# Reading a nanobody's interface with acylphosphatase

The surface this nanobody covers is mostly β-strand, bordered by loops and one helical position, and it mixes hydrophobic side chains with charges of both signs. It belongs to an acylphosphatase from Anaeramoeba flamelloides. Every structure and binding outcome here comes from computational prediction, not from experiment.

Target sequence: MTESVTKYFRAIGDVQGVFFRKTICLAAKFKGLVGGASNLSNGQVEFILTGKEDTISQLIKSIEKTKPLNNFGAEVIDVLEVKKGRDLESHQMTTLNVTSFSMLHTYI

Starting nanobody: EVQLVESGGGLVQAGGSLRLSCAASGSISSVIAMGWYRQAPGKQRVVVASIRSDGTTNYSNSVKGRFTISRDNAKNTVYLQMNSLKPEDTAVYYCWLLEESLNDYWGQGTQVTVSS

Folding the sequences together gives this model.
């Protein structure tokens, strides 16, 4: 039986106004994760990922190492795990409502 | 609750140096990270540097090689050594702290002005 975990994160870097939330949600969706992401007023992005722990870890490593994350220049300086955050349903963008568009190319 | 107090800001000529300090006080649980943000007039607050509890440091591209973040192991105090300052570094600098219980805290800010 496959175990699913939920983890909460803060992304710091050039992560607002550069399609970061969409990039994370698209990557998560294609990896079979459920997730959501929201801009914070302080310039950070909070996000949630639910799924296999190994898959979450691989995505986080990819986010940390890939510069830029997309063709709009999204880039973190760090990704921090936190103990909790807003629930999936409260996020501005989720794996359930995310859509791609032709001008966005993601590298994770 | 945690209070963050910044110090060390001021007016400096381009090419000069400043050292910012941020002291954290109050009921602090486990700290995940501390860092420095800055906000220039009419612009968004943006990250400058961060340091994890394990000592790992990260920098924005605009300050790499010029700024150094460090932390006093004995206290929850973080520093930003700013060398080779440029007019574009002019901003209010904010200390930030994230603790394990999800609370993050911000200082009131300290003005750094770099004249050409």
């Amino acid at each position: 039986m496959t175990e699913s975990v939920t983890k909460y994160f803060r992304a710091i870097g050039d992560v607002q106004g550069v399609f970061f939330r969409k990039t994370i949600c698209l990557a998560a969706k294609f990896k079979g994760l459920v997730g959501g992401a929201s801009n914070l007023s302080n310039g950070q992005v909070e996000f949630i990922l639910t799924g296999k722990e190994d898959t979450i870890s691989q995505l986080i490593k990819s986010i940390e190492k890939t510069k830029p994350l997309n063709n709009f220049g999204a880039e973190v300086i760090d990704v921090l795990e936190v103990k909790k955050g807003r629930d999936l349903e409260s996020h501005q963008m989720t794996t359930l409502n995310v859509t791609s568009f032709s001008m966005l190319h993601t590298y994770i | 609750e945690v209070q963050l107090v910044e110090s060390g800001g001021g007016l400096v000529q381009a090419g000069g140096s400043l050292r910012l300090s941020c002291a954290a006080s109050g009921s602090i649980s486990s700290v995940i990270a501390m860092g420095w943000y800055r906000q220039a007039p009419g612009k968004q607050r943006v990250v400058v540097a961060s340091i994890r509890s394990d000592g790992t440091t990260n920098y924005s591209n605009s300050v790499k090689g010029r700024f150094t973040i460090s932390r006093d192991n004995a206290k929850n105090t973080v520093y930003l050594q700013m060398n080779s300052l440029k007019p574009e570094d002019t901003a209010v600098y904010y200390c930030w702290l994230l603790e394990e219980s999800l609370n993050d805290y911000w200082g009131q800010g300290t003005q750094v002005t770099v004249s050409s």

Numbering is sequential along each chain and follows no antibody scheme. Each step makes one swap in the running best, initially the starting nanobody, and is compared with it.

## S50K

What does lysine do in place of Ser50 in the binder's CDR2? Predicted affinity decreases sharply. Serine only grazes target Ile12, Ile77 and Asp78, whereas lysine forms a salt bridge with Asp78. However, binder Asn58 trades its hydrogen bond to Asp78 for one to the target's Ile77 backbone, and binder Ile32 loses target Val82. The long side chain may disturb more than its charge repays.

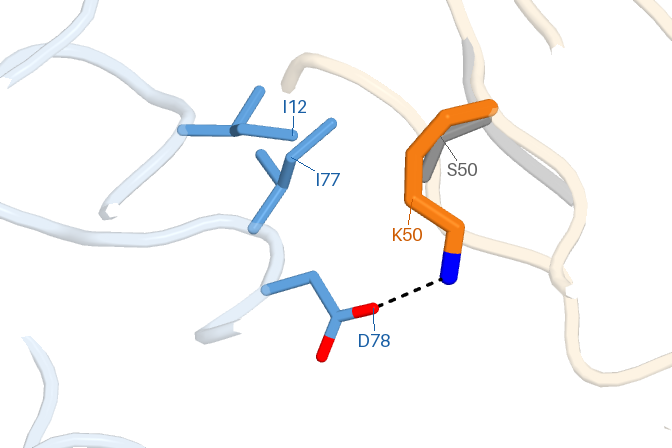
S50K beside target Ile12, Ile77 and Asp78, with the old side chain gray, the new one orange and target residues blue. Here and below, any dashes link polar atoms that lie close in one sampled model; the text counts only contacts that most of the models share.

## N58S

How does serine fare at CDR2 position 58? Predicted affinity holds about level. Asparagine lies against target Ile77 and Asp78 and hydrogen-bonds to the latter. Serine keeps the Ile77 contact and bonds to that residue's backbone, apparently a fair exchange. Asn58 stays.

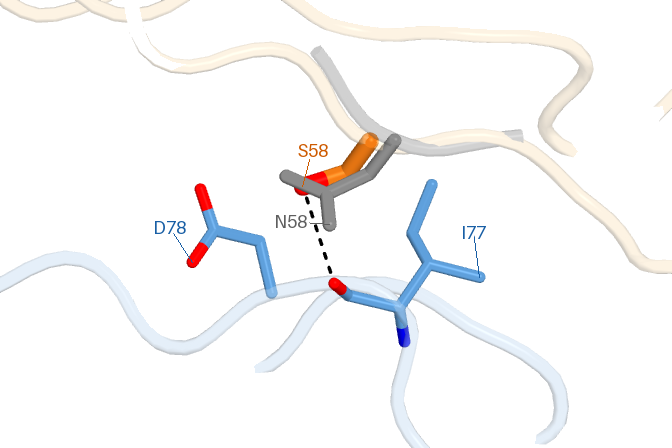
N58S with target Ile77 and Asp78.

## Y59F

Does removing the hydroxyl from CDR2's Tyr59 matter? Computed affinity is essentially unchanged. Either ring only brushes target Ile77, so the hydroxyl seems to add little here. Tyrosine is retained.

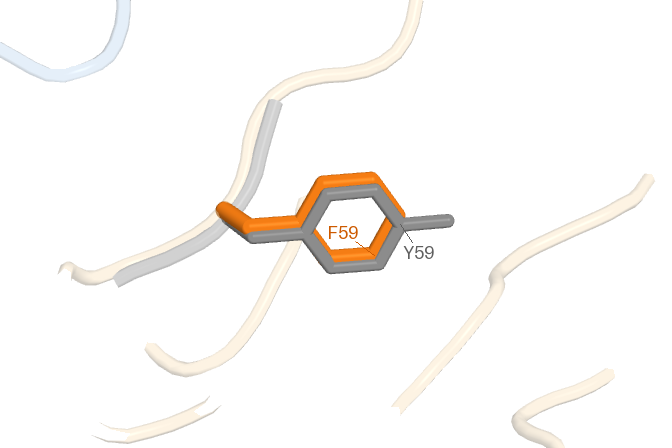
Y59F, with no target residue close enough to draw.

## I32F

What follows when Ile32 in CDR1 becomes phenylalanine? A large decrease in predicted affinity. Isoleucine rests on target Leu80 and Val82. The ring touches both and adds target Glu81, but neighboring binder Ala33 loses target Leu80, suggesting that the extra bulk displaces the loop.

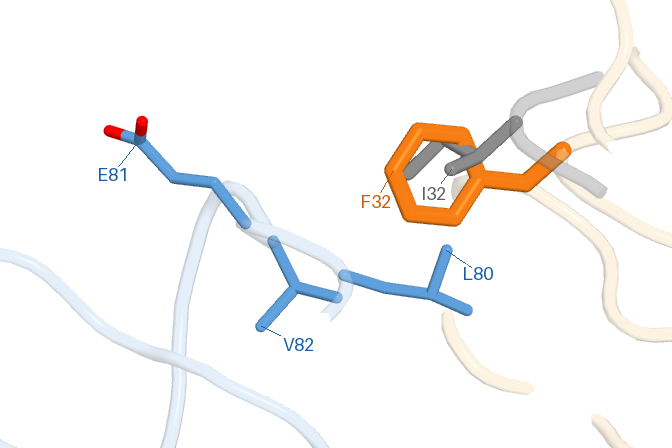
I32F with target Leu80, Glu81 and Val82.

## L102V

What about valine for Leu102 in CDR3? Predicted affinity increases, and L102V enters the running best. Both side chains sit against target Val82 and Lys84, so the contacts do not explain the gain. A shorter, less flexible residue may simply fit more easily.

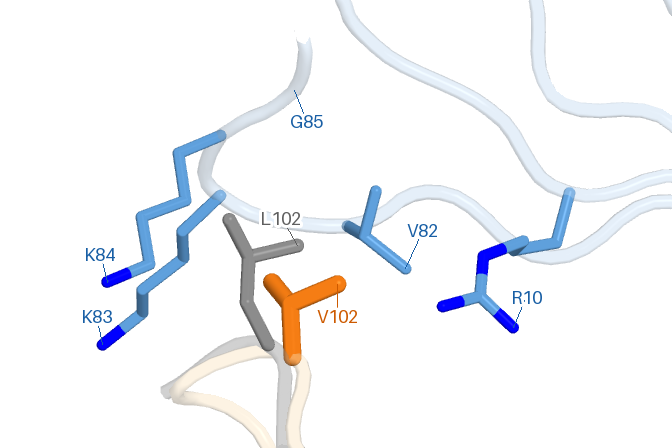
L102V with target Arg10, Val82, Lys83, Lys84 and Gly85.

## D54S

What happens when CDR2's Asp54 becomes serine? Modelled affinity hardly moves. Neither residue makes lasting contact with the target, which probably explains why the charge is dispensable. The swap is not kept.

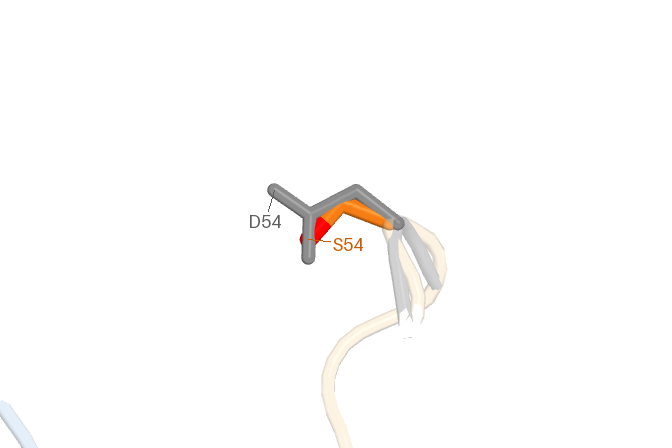
D54S, with no target residue near enough to show.

## R52Y

How does tyrosine compare with Arg52 in CDR2? Predicted affinity decreases steeply. Arginine forms salt bridges with target Glu64 and Asp78, hydrogen-bonds to the target's Val79 backbone and leans on its Leu80. With tyrosine, the complex has no reliable modelled arrangement. A neutral ring presumably cannot replace that charged network.

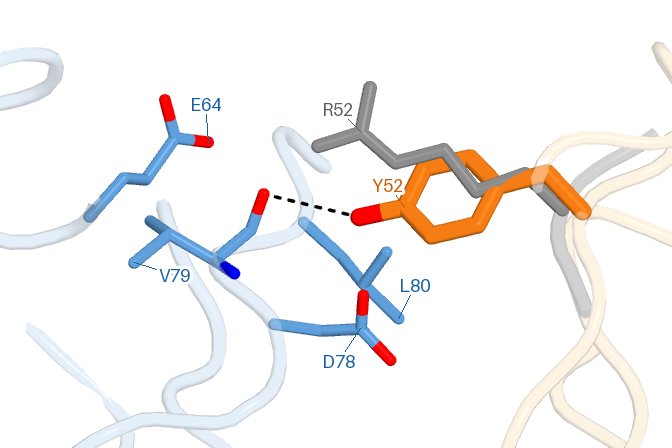
R52Y with target Glu64, Asp78, Val79 and Leu80.

## I32V

What does valine do at binder position 32? It leaves predicted affinity much the same. Valine keeps target Leu80 and releases target Val82, while binder Trp96 reaches Leu80 and binder Leu98 reaches both. These neighbors may compensate for the missing carbon. Ile32 remains.

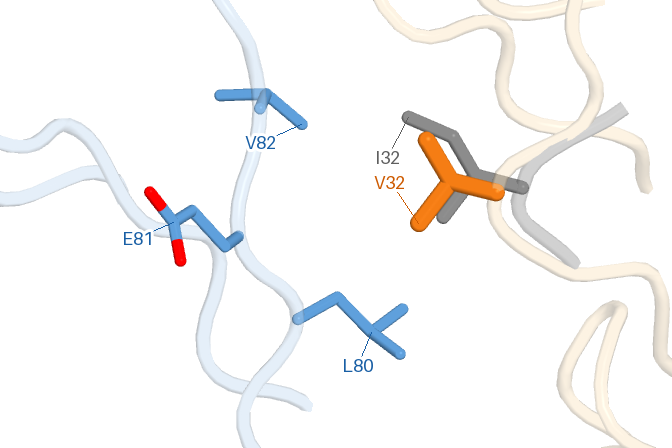
I32V with target Leu80, Glu81 and Val82.

## A33F

And if Ala33 in CDR1 becomes phenylalanine? Expected affinity decreases greatly. Alanine touches target Leu80, and the ring extends to target Ile12 and Asp78 as well. Yet binder Ile32 loses target Leu80 and Val82, and binder Leu98 loses target Arg10. The ring appears to prop the surfaces apart.

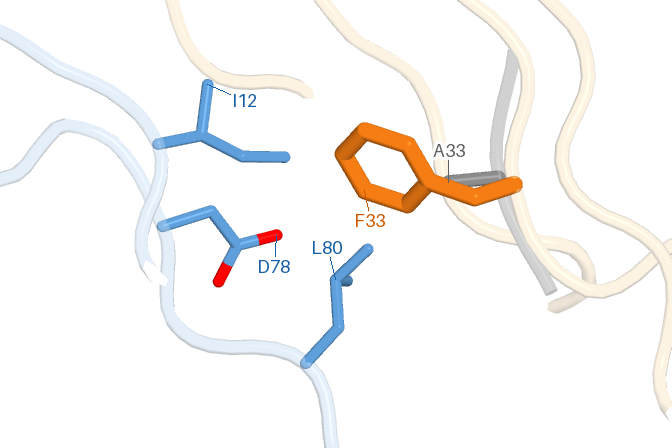
A33F with target Ile12, Asp78 and Leu80.

## D104W

What is the effect of tryptophan in place of Asp104 in CDR3? A steep decrease in predicted affinity. Aspartate's salt bridge with target Arg10 gives way to packing against target Asn42. Binder Ala33 also loses target Leu80, and binder Tyr37 loses its hydrogen bond to target Gln44. Lost charge, added bulk or both could be responsible.

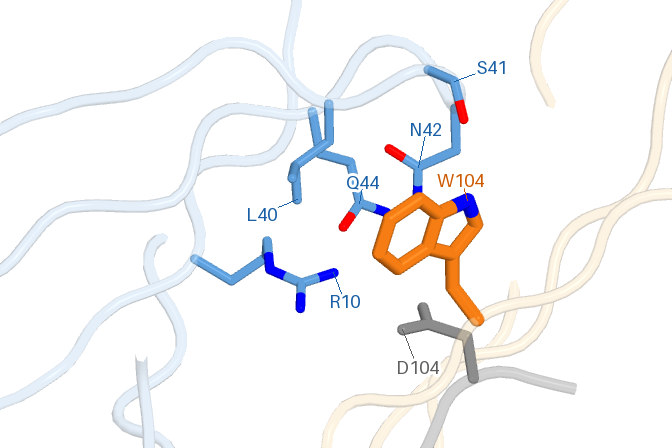
D104W with target Arg10, Leu40, Ser41, Asn42 and Gln44.

## V102F

How does phenylalanine fare at binder position 102? Predicted affinity decreases. The ring keeps valine's partners, target Val82 and Lys84, and adds target Arg10, Glu46 and Gly85, while binder Leu98 gains target Leu80. More contact does not help, perhaps because this largely charged setting suits a big hydrophobic ring poorly.

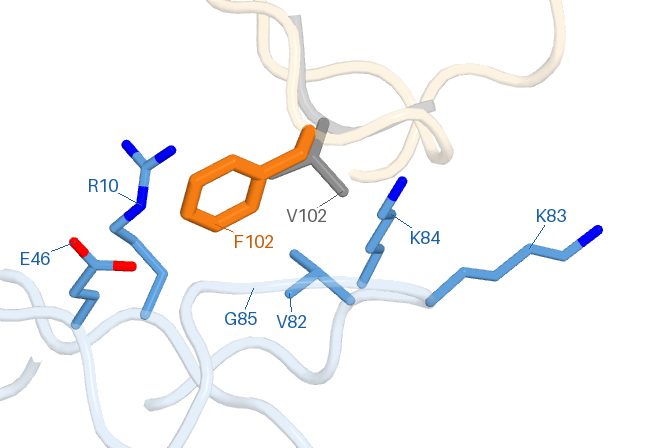
V102F with target Arg10, Glu46, Val82, Lys83, Lys84 and Gly85.

## D104H

What does histidine bring to binder position 104? Computed affinity decreases markedly. Histidine lies against target Leu40 and Asn42 instead of pairing with target Arg10. The binder's Val102 backbone gains a hydrogen bond to Arg10, but binder Ala33, Tyr37 and Arg52 lose their links to target Leu80, Gln44 and Glu64, respectively. Removing the acid seems to unsettle distant contacts too.

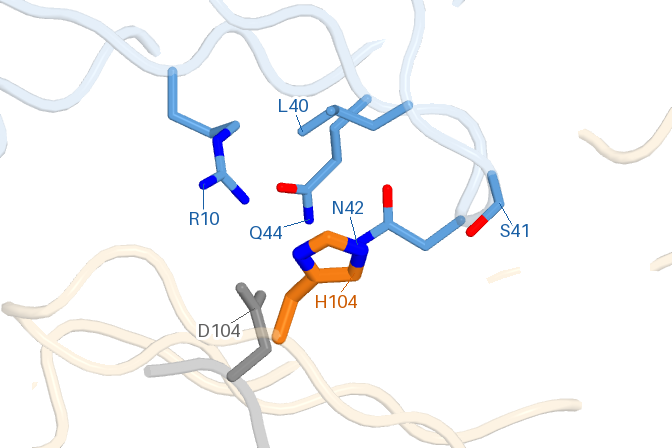
D104H with target Arg10, Leu40, Ser41, Asn42 and Gln44.

## S50R

What happens with arginine at binder position 50? Predicted affinity decreases by a wide margin. Serine's light touch on target Ile12, Ile77 and Asp78 is replaced by a complex that cannot be modelled with confidence. Together with lysine, this suggests little room for a long cation, despite the nearby acid.

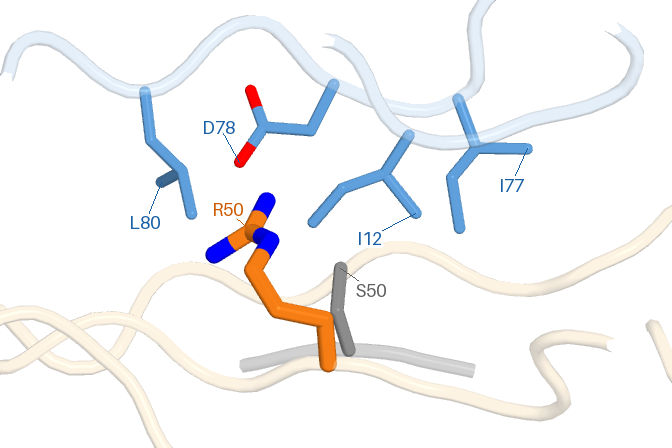
S50R with target Ile12, Ile77, Asp78 and Leu80.

## I32W

Where does tryptophan at binder position 32 lead? To a decrease in modelled affinity. It hydrogen-bonds to the target's Glu81 backbone but gives up isoleucine's packing on target Leu80 and Val82, and binder Leu98 loses target Arg10. As with phenylalanine, an aromatic ring seems awkward here.

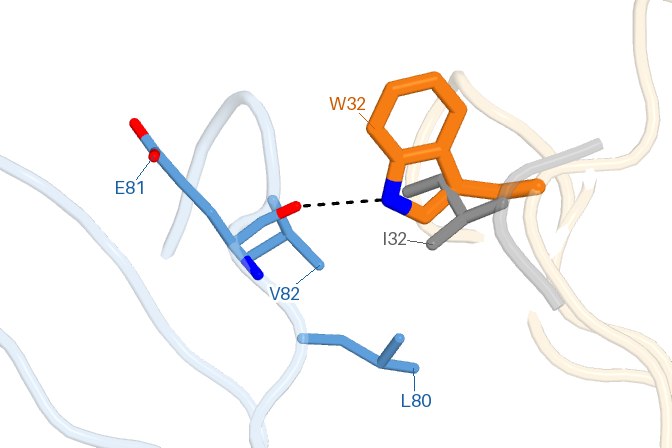
I32W with target Leu80, Glu81 and Val82.

## D104S

How does serine compare with the binder's Asp104? Predicted affinity decreases substantially. Serine still reaches target Arg10, but through a hydrogen bond rather than a salt bridge. Binder Tyr37 and Asn61 lose their hydrogen bonds to target Gln44 and Glu75, respectively. Since serine is small, bulk alone cannot explain the losses at this position.

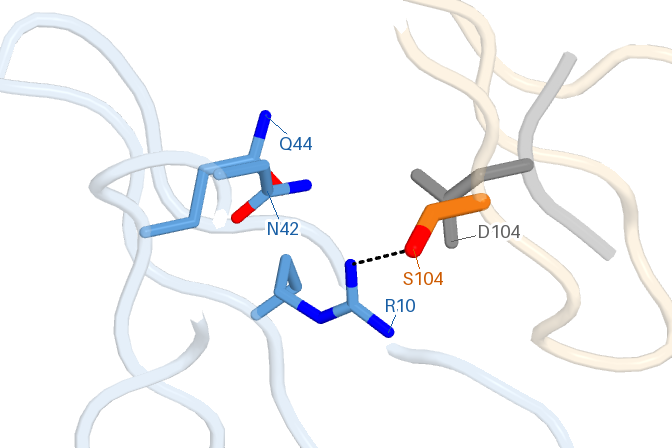
D104S with target Arg10, Asn42 and Gln44.

## L98Y

What comes of tyrosine for Leu98 in CDR3? Expected affinity decreases heavily. Tyrosine preserves leucine's contact with target Arg10 and adds target Val82, but binder Ile32 and Val102 both lose Val82. The ring may crowd its neighbors off a shared patch.

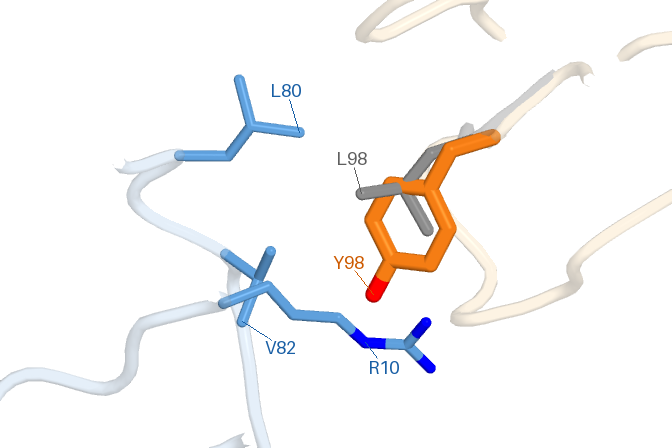
L98Y with target Arg10, Leu80 and Val82.

## V102P

What does proline do at binder position 102? Predicted affinity increases, and V102P is carried into the running best. Like valine, proline rests on target Val82 and Lys84. Binder Glu100 gains a backbone-to-backbone hydrogen bond with target Lys83, and binder Leu98 gains target Leu80, although binder Ile32 lets go of Leu80 and Val82. Proline's constrained backbone may hold CDR3 in a favorable shape.

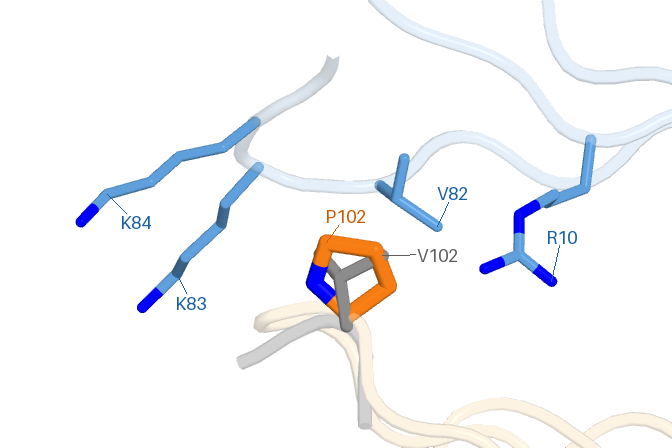
V102P with target Arg10, Val82, Lys83 and Lys84.

## D104N

What happens when the binder's Asp104 becomes asparagine? Predicted affinity decreases sharply. The amide nearly matches aspartate's shape, yet forms no salt bridge and only skims target Arg10, Asn42 and Gln44. The backbone of binder Val47 gains a hydrogen bond to target Asp14, but binder Ala33, Tyr37 and Arg52 lose the same links as with histidine. All four replacements remove the negative charge, making that the likeliest common cause.

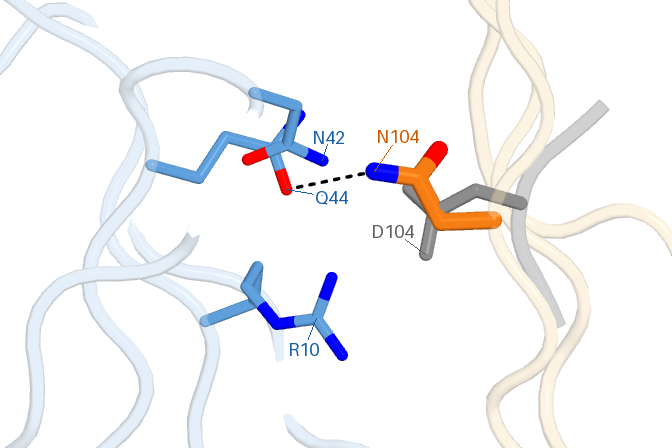
D104N with target Arg10, Asn42 and Gln44.

## The resulting design

The best design overall differs from the start only by L102P, reached through valine. Its predicted affinity is far higher, and its interface is modelled with confidence.

Final nanobody: EVQLVESGGGLVQAGGSLRLSCAASGSISSVIAMGWYRQAPGKQRVVVASIRSDGTTNYSNSVKGRFTISRDNAKNTVYLQMNSLKPEDTAVYYCWLLEESPNDYWGQGTQVTVSS

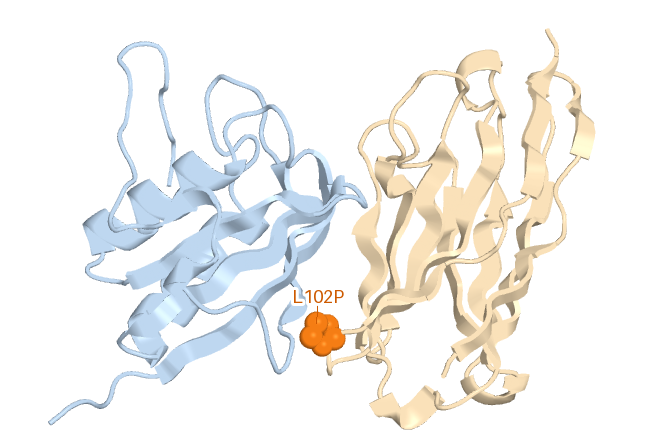
The whole final complex, with the target pale blue, the binder pale orange and the side chain that differs from the start as orange spheres.

## What this target wants

The predictions favor two charged anchors on the binder: arginine at 52, facing target Glu64 and Asp78, and aspartate at 104, facing target Arg10. Around target Leu80, Val82 and Lys84, they favor compact nonpolar residues: alanine at binder position 33, leucine at 98, isoleucine or valine at 32, and proline ahead of valine or leucine at 102.

Binder Tyr37, Val47, Asn61, Trp96, Glu100 and Trp106 also contact the target in the final model, but their alternatives are untested. Binder positions 54, 58 and 59 tolerate the modest swaps tried.

The predictions argue against removing either anchor's charge, replacing the binder's small Ser50 with a long cation, or placing aromatic rings at binder positions 32, 33, 98 or 102. On this surface, a larger side chain often gains contacts of its own while costing its neighbors theirs.